The binder covers a surface made of the target's β-strands, the neighbouring helices and the loops between them. The target is a PqqD family protein from an Acidobacteriota bacterium, possibly a single domain of it, and the binder is an 88-residue minibinder.

Target: MMAEISVQGHGPSTRRIRQSAQVVSSQLGDAGVLVHLRTNRIFEVNATGLRIWELAGQGRTLAEMEDTLRGEFDVEPARLRTELLDLVSELSREGLLETEGEN

Starting binder: QSFYSPEKTENGKYRFPDMVRAVDSERSSDGSVLYAAYRRKVNGKTYYLGYILDLKKKEFIVAEEDENGNITEKKLPLDWEKVYKILQ

Computed backbone of the complex, before any changes:
């Protein structure tokens, strides 16, 4: 018989997210510009994207980023999770973010 | 929501999920300049926006069209030691 389930820190990944070492960035007002020097691609991030980029530079897990963003943005928690996962996946596909793996 | 003018709530927090976009870019034939440019719409008007990364001059420039159609340029800071380490 199970009386309770404790839910803590079980995001979709325990791996840490990090910025690619091949990317340089600069801030423009509230926004940012990312330059991938190996692919020769340039990306703009607005204030939201820049904040997520900064958090990724701190070596956080996806769950830790979600917790921080929930305090900083006016967004429904399930939507935040979905949109954050989608953004991190897109940035990883573009080579801007990397996941530290056990393997 | 507009990418360049993300909406804030009454609490002063941004609405999620304004985010990231790629800008079409190309590298000069000698490899010394990386250039990207496009036009964006703000309030129904189309404006120029461009980035120039000049490796020989150590300059990173944003060029923008103002409301009168003039192009203005600003230098942006960049970690040039990191740039050259990546490109060596």
């Amino acid at each position: 018989m199970m009386a309770e389930i404790s839910v803590q820190g079980h995001g979709p990944s325990t791996r840490r997210i990090r910025q690619s070492a091949q990317v340089v960035s600069s801030q423009l007002g509230d926004a940012g510009v990312l330059v991938h020097l190996r692919t020769n691609r340039i990306f703009e991030v607005n204030a939201t994207g820049l904040r997520i980029w900064e958090l990724a530079g701190q070596g956080r897990t996806l769950a830790e980023m979600e917790d921080t963003l929930r305090g900083e943005f006016d967004v429904e928690p399930a939507r935040l999770r979905t949109e954050l996962l989608d953004l991190v996946s897109e940035l990883s596909r573009e080579g801007l973010l990397e996941t530290e793996g056990e393997n | 929501q507009s990418f360049y003018s993300p909406e804030k709530t009454e609490n002063g927090k941004y609405r999620f999920p304004d985010m990231v976009r790629a800008v079409d870019s190309e590298r000069s034939s000698d490899g010394s300049v990386l250039y990207a440019a496009y036009r964006r719409k703000v309030n129904g008007k189309t404006y120029y926006l461009g980035y120039i990364l000049d490796l020989k001059k150590k300059e990173f420039i944003v060029a923008e069209e103002d409301e009168n159609g003039n192009i203005t340029e600003k230098k942006l800071p960049l970690d040039w030691e990191k740039v050259y380490k990546i490109l060596q």

Structures and outcomes alike come from computer prediction, with nothing measured. Each mutant is built on the incumbent, the best design so far, and compared with it. Changed residues are the binder's, and the partners they touch are the target's.

Does D18V+M19G+A36S+L76Y make a weaker binder? In loops, Asp18 grazes Asn46, Met19 pairs backbones with Asn46 and touches Leu87, and Leu76 meets Ser26. Strand residue Ala36 brushes Ile42.

Result: No, predicted binding is about unchanged, and the incumbent stays. Gly19 loses methionine's contacts, Tyr76 lies against Leu28, and Val18 and Ser36 remain marginal. The methionine seems dispensable here.

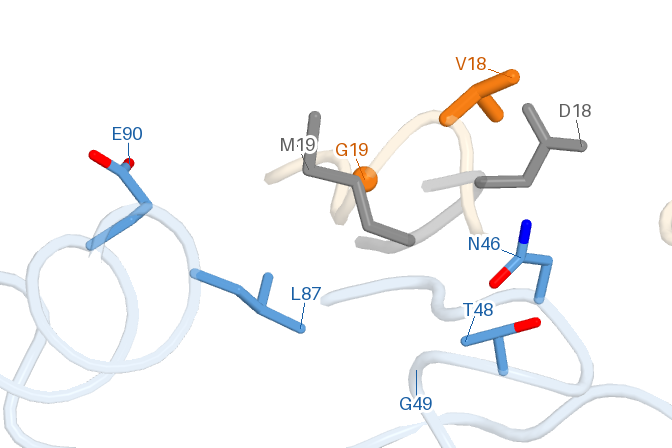
M19G and D18V near target Asn46, Thr48 and Leu87, with old side chains gray, new ones orange and target residues blue. Only one of the repeated predictions is pictured each time, with dashes for its possible hydrogen bonds; the description keeps to bonds found in a majority of the models.

Judge A22L+L53Y+V83E: does binding drop? On strands, Ala22 rests on Phe43 and Leu53 skims Val35 and Leu37, while helical Val83 sits against Val24 and Leu37.

Result: Yes, predicted binding drops sharply, and the mutant is discarded. No reliable binding arrangement emerges, so there are no contacts to read. Putting a charge against nonpolar Val24 and Leu37 could be costly, as could crowding from the larger side chains.

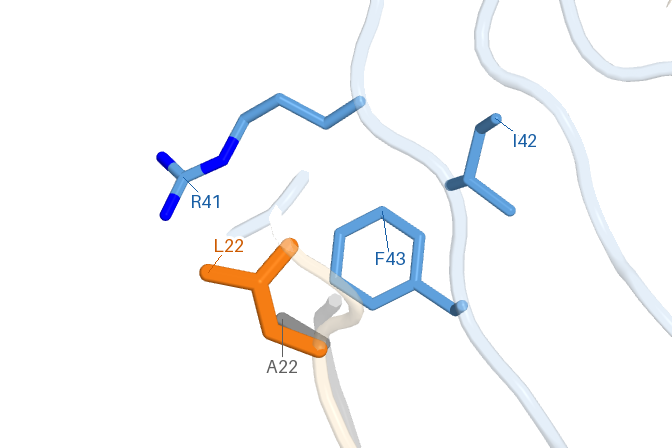
A22L beside target Arg41, Ile42 and Phe43.

Does Y14N+P17D+R21F gain or lose affinity? Loop residue Tyr14 touches Phe73 and pairs backbones with Asp74, nearby Pro17 grazes Glu83, and strand residue Arg21 pairs backbones with Glu44.

Result: Neither; predicted affinity hardly moves, and the incumbent stays. Asn14 and Phe21 keep the backbone pairings, which may explain the tolerance. Asp17 adds backbone hydrogen bonds to Asn46 and Thr48 without a net benefit.

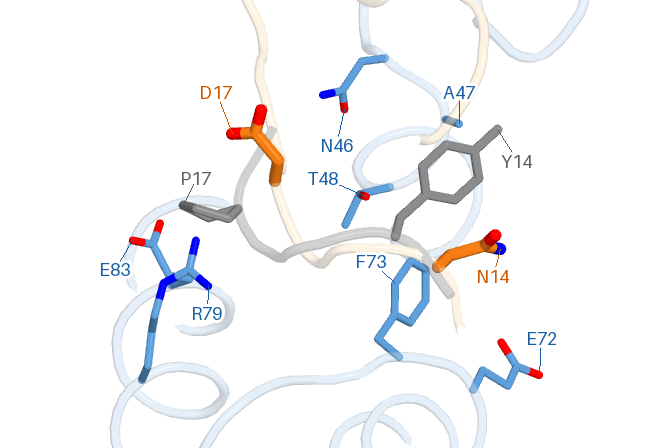
Y14N and P17D near target Asn46, Thr48, Phe73 and Glu83.

What does F16I+L34A+Y51F+L78F do to the interaction? Loop residue Phe16 nestles among Thr48, Ile52, Phe73, Val75, Leu80 and Glu83. On strands, Leu34 covers Asn40 and Ile42, and Tyr51 touches Val33 and Ile42 and hydrogen-bonds to Glu44. Loop residue Leu78 meets Val24.

Result: It loosens the modelled interaction and is dropped. Ile16 leaves the pocket for Leu87, Ala34 no longer reaches Ile42, and Phe51 lacks the hydroxyl for Glu44. Phe78 spreads onto Ser26 and Val35, apparently without making up for those losses.

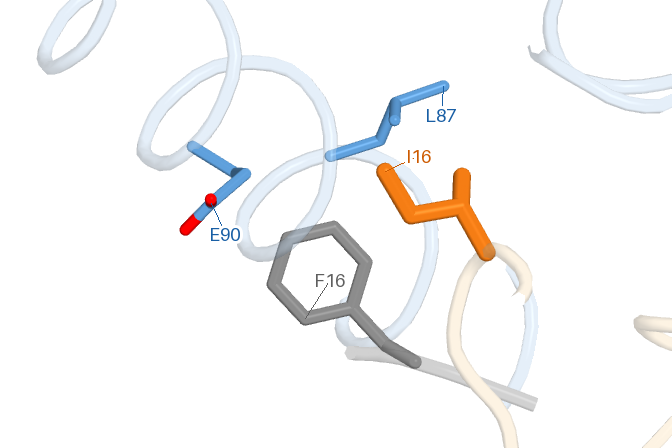
F16I near target Leu87 and Glu90, with the old binder laid onto the new pose.

Say we engineer Y14V+R27Q+A36V+L78Y. Gain, loss, or no real change? Tyr14 lies along Phe73 and Asp74, strand residue Arg27 hydrogen-bonds to Asn40, Ala36 brushes Ile42, and Leu78 meets Val24.

Result: A large predicted loss, so the incumbent stays. Val14 loses steady contact and Gln27 only skims Asn40, although Val36 presses on Ile42 and Tyr78 adds Ser26. Asparagine preserved the backbone pairing at 14, so its loss with β-branched valine is one suspect.

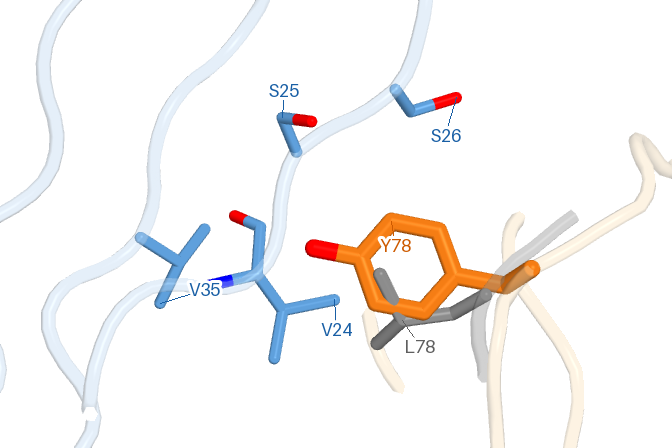
L78Y beside target Val24, Ser26 and Val35.

Does D18P+V23L+K85S make a weaker binder? Asp18 grazes Asn46, loop residue Val23 pairs backbones with Ile42 and touches Glu44, and helical Lys85 has no steady partner.

Result: No, a stronger one by prediction, and it becomes the incumbent. Pro18 settles against Thr48, Ile52, Glu83 and Leu87, Leu23 adds packing on Ile42, and Ser85 stays clear. A rigid, nonpolar ring plausibly suits this largely hydrophobic patch better than aspartate, though the changes share the credit.

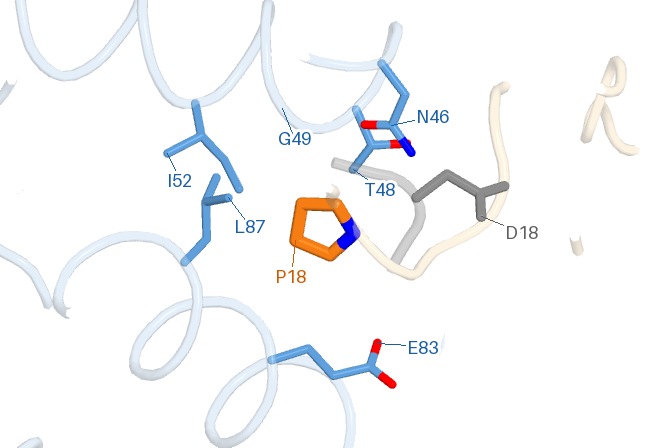
D18P among target Thr48, Ile52, Glu83 and Leu87.

Judge K13E+A22S+K74R: does binding drop? Loop residue Lys13 touches Glu72 and hydrogen-bonds to the backbone of Gly71, Ala22 rests on Phe43, and strand residue Lys74 skims Leu28.

Result: No, predicted binding holds steady, and the incumbent stays. Glu13 loses contact and Arg74 remains peripheral. Ser22 keeps Phe43 and hydrogen-bonds to Arg41, suggesting that a small polar group fits there.

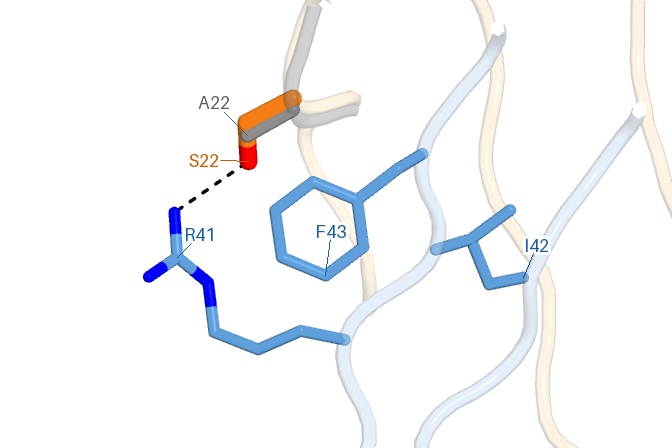
A22S beside target Arg41, Ile42 and Phe43.

Does F16T+A22Q+Y51K gain or lose affinity? Phe16 fills the pocket by Phe73, Val75 and Leu80, and Ala22 rests on Phe43. Tyr51 touches Leu28, Val33 and Ile42 and hydrogen-bonds to Glu44.

Result: It loses predicted affinity and is set aside. Thr16 hydrogen-bonds to Thr48 but vacates the pocket, Gln22 still touches Phe43, and Lys51 has no steady partner. Losing the aromatic packing at both sites is the likely cost.

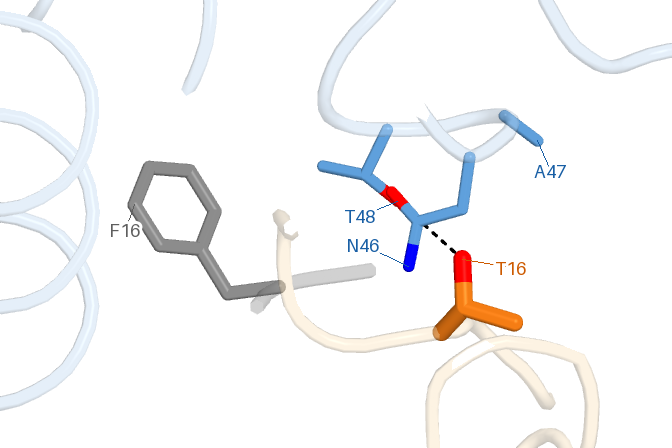
F16T near target Asn46, Ala47 and Thr48, with the old binder laid onto the new pose.

What does Y4F+M19E+R27L+Y38R do to the interaction? Tyr4, in a loop, and Tyr38, on a strand, both hydrogen-bond to Glu44. Met19 pairs backbones with Asn46, and Arg27 hydrogen-bonds to Asn40.

Result: It tightens the modelled interaction, and all four changes carry forward. The binder's Arg38 forms a salt bridge with Glu44, while Phe4 only brushes it. Glu19 keeps methionine's contacts, and Leu27 touches Asn40 without a hydrogen bond. The charge pairing is a plausible contributor, but it is not tested alone.

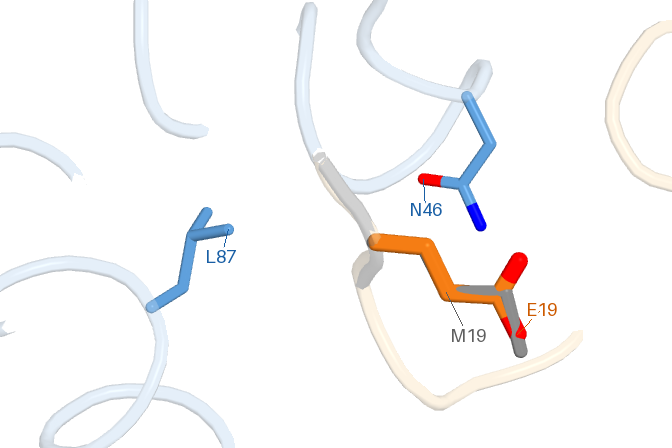
M19E near target Asn46 and Leu87.

Say we engineer F3L+F4V+E19Q. Gain, loss, or no real change? Near the binder's N-terminus, Phe3 grazes Glu44 and Asn46, and Phe4 grazes Ala31 and Glu44. Glu19 pairs backbones with Asn46.

Result: No real change is predicted, and the incumbent stays. Leu3 touches Glu44, Val4 skims Asn46, and Gln19 adds a hydrogen bond to Asn46. The charge at 19 therefore looks unimportant.

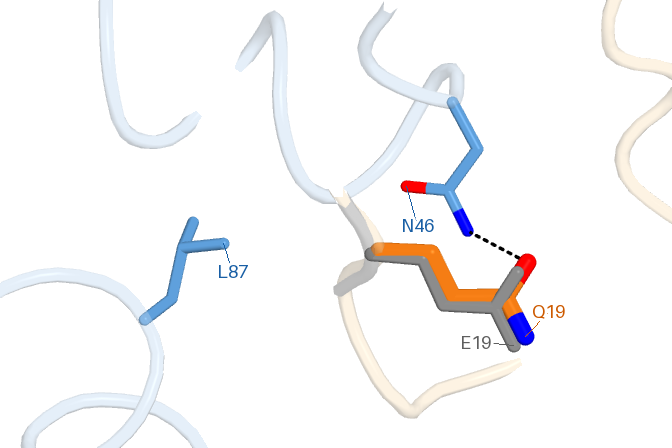
E19Q near target Asn46 and Leu87.

Does P6A+P17G+E64I make a weaker binder? Loop residue Pro6 has no steady partner, Pro17 touches Glu83 and hydrogen-bonds through its backbone to Asn46, and strand residue Glu64 skims Leu28.

Result: No, it is predicted to be stronger and becomes the incumbent. Ala6 makes a backbone hydrogen bond to Asp30, Gly17 adds one to Thr48, and Ile64 stays clear. The binder's Phe4 now touches Leu28 and pairs backbones with Asp30 and Ala31. Replacing prolines frees backbone amides and relaxes the chain, which may help these loops settle.

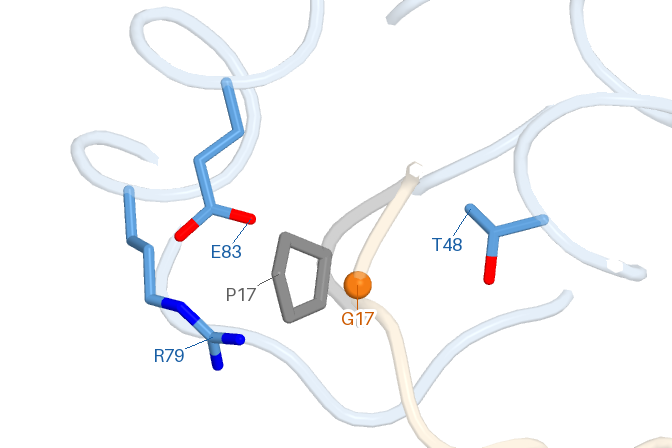
P17G near target Thr48, Arg79 and Glu83.

Judge Y14M+F16W+R21K+P77R: does binding drop? Tyr14 pairs backbones with Glu72 and Asp74, Phe16 fills its pocket, Arg21 pairs with Glu44, and loop residue Pro77 makes a backbone hydrogen bond to Ser26.

Result: No, modelled binding holds steady, and the incumbent stays. Met14, Lys21 and Arg77 preserve those backbone bonds. Trp16 occupies the pocket, reaches Leu69 and hydrogen-bonds to Glu83, so a larger aromatic ring appears acceptable.

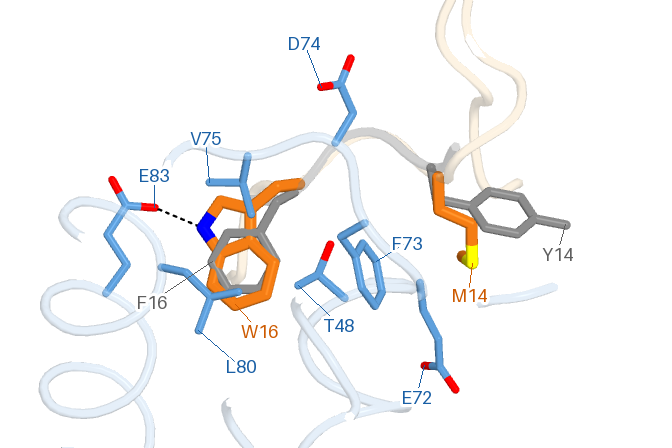
F16W and Y14M among target Phe73, Asp74, Val75, Leu80 and Glu83.

Does Y14K+G17D+R38Y gain or lose affinity? Tyr14 runs along Glu72, Phe73 and Asp74, Gly17's backbone bonds to Asn46 and Thr48, and the binder's Arg38 bridges to Glu44.

Result: Neither; predicted affinity is about the same, and the incumbent stays. Lys14 keeps Phe73 and Asp74, and Asp17 adds side-chain bonds to Asn46 and Thr48. Tyr38 hydrogen-bonds to Glu44, while the binder's Arg40 takes over the salt bridge, perhaps masking any cost.

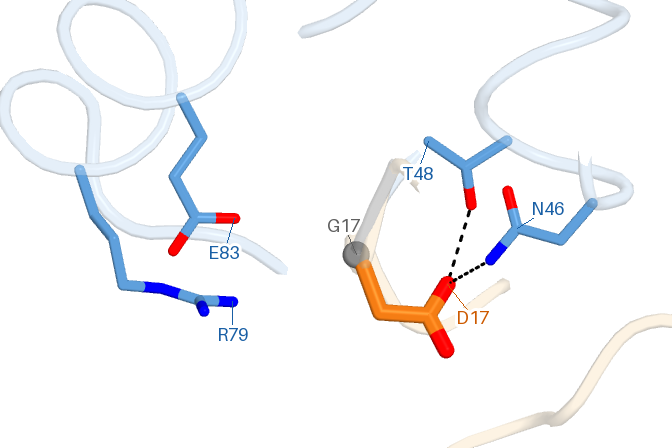
G17D near target Asn46, Thr48, Arg79 and Glu83.

What does F4Y+L34K+A36F do to the interaction? Phe4 touches Leu28 and pairs backbones with Asp30 and Ala31, Leu34 covers Asn40 and Ile42, and Ala36 rests on Ile42.

Result: It loosens the predicted interaction and is dropped. Tyr4 hydrogen-bonds to Glu44 but loses the Ala31 pairing, Lys34 bonds to Asn40 but leaves Ile42, and Phe36 spreads across Asn40, Arg41 and Ile42. The added contacts do not explain the decline; charge and bulk may sit poorly around Ile42.

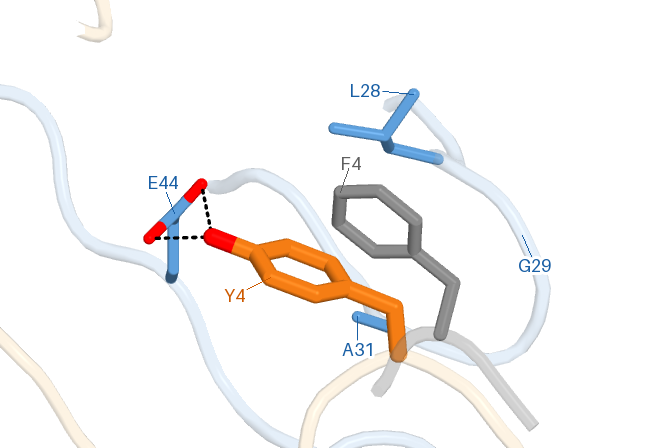
F4Y near target Leu28, Ala31 and Glu44.

Say we engineer P18A+A36K+K82L. Gain, loss, or no real change? Pro18 lies against Thr48, Ile52, Glu83 and Leu87, and Ala36 rests on Ile42. Helical Lys82 touches Val24 and hydrogen-bonds to the backbone of the target's Val23.

Result: A large predicted loss, so the incumbent stays. The binder shifts on the target, Ala18 no longer reaches Ile52, and neither Lys36 nor Leu82 holds steady contact. A long, charged side chain facing Ile42 may displace the binder, but any of the three changes could contribute.

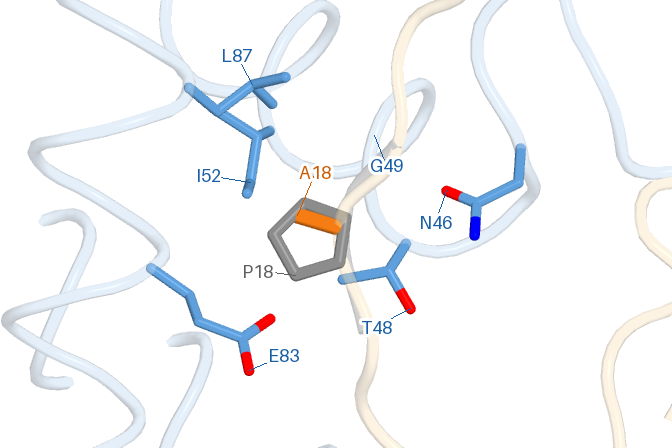
P18A among target Thr48, Ile52, Glu83 and Leu87.

Does R15H+F16L+L49Y make a weaker binder? Loop residue Arg15 bonds through its backbone to Thr48, Phe16 fills its pocket, and strand residue Leu49 grazes Glu44.

Result: Yes, weaker by prediction, and it is discarded. His15 loses its bond, and Tyr49 reaches Leu28. Leu16 keeps Thr48, Phe73 and Leu80 but misses Val75 and Glu83, suggesting that leucine underfills the pocket.

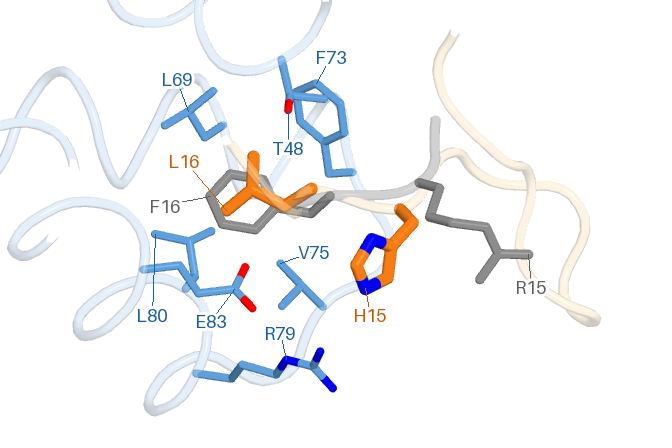
F16L and R15H near target Thr48, Phe73, Val75 and Leu80.

The best design overall combines D18P+V23L+K85S, Y4F+M19E+R27L+Y38R and P6A+P17G+E64I. It is predicted to bind far better than the start, with a confidently modelled interface.

Final binder: QSFFSAEKTENGKYRFGPEVRALDSELSSDGSVLYAARRRKVNGKTYYLGYILDLKKKEFIVAIEDENGNITEKKLPLDWEKVYSILQ

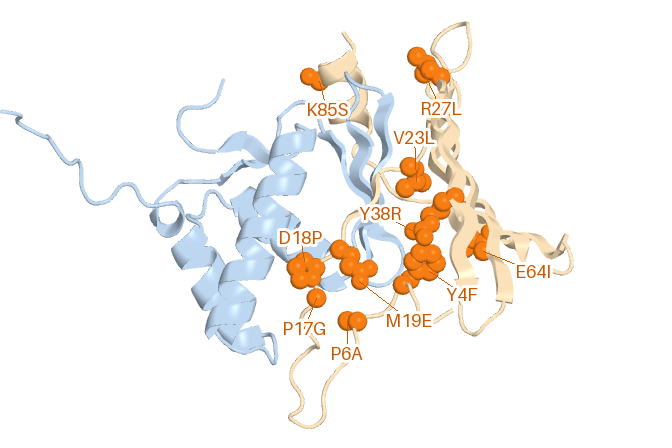
The final complex, with the target pale blue, the binder pale orange and side chains that differ from the start as orange spheres.

What does this target want from a binder? With every change tested in company, the evidence is circumstantial, but the predictions favor an aromatic ring at binder position 16, in the pocket lined by the target's Phe73, Val75 and Leu80, and proline at 18 against Ile52 and Leu87. They favor backbone hydrogen bonds from 4 and 6 to the Asp30 region, from 14 to Asp74, and from 17, 19, 21 and 23 to the stretch from Ile42 to Thr48. Side chains at 14, 19 and 21 can vary considerably while those bonds survive.

On the target's strands, the predictions favor leucine at binder positions 23 and 34 against Ile42, small residues at 22 and 36, and tyrosine at 51 with a nearby arginine facing Glu44. The best design also retains Leu78, Lys82 and Val83 against the target's Val24. The changes to avoid are those seen only in mutants with weaker predicted binding, notably smaller, nonaromatic residues at 16, valine at 14, anything larger than serine at 22 or 36, rings at 78, and charges at 34, 51 or 83.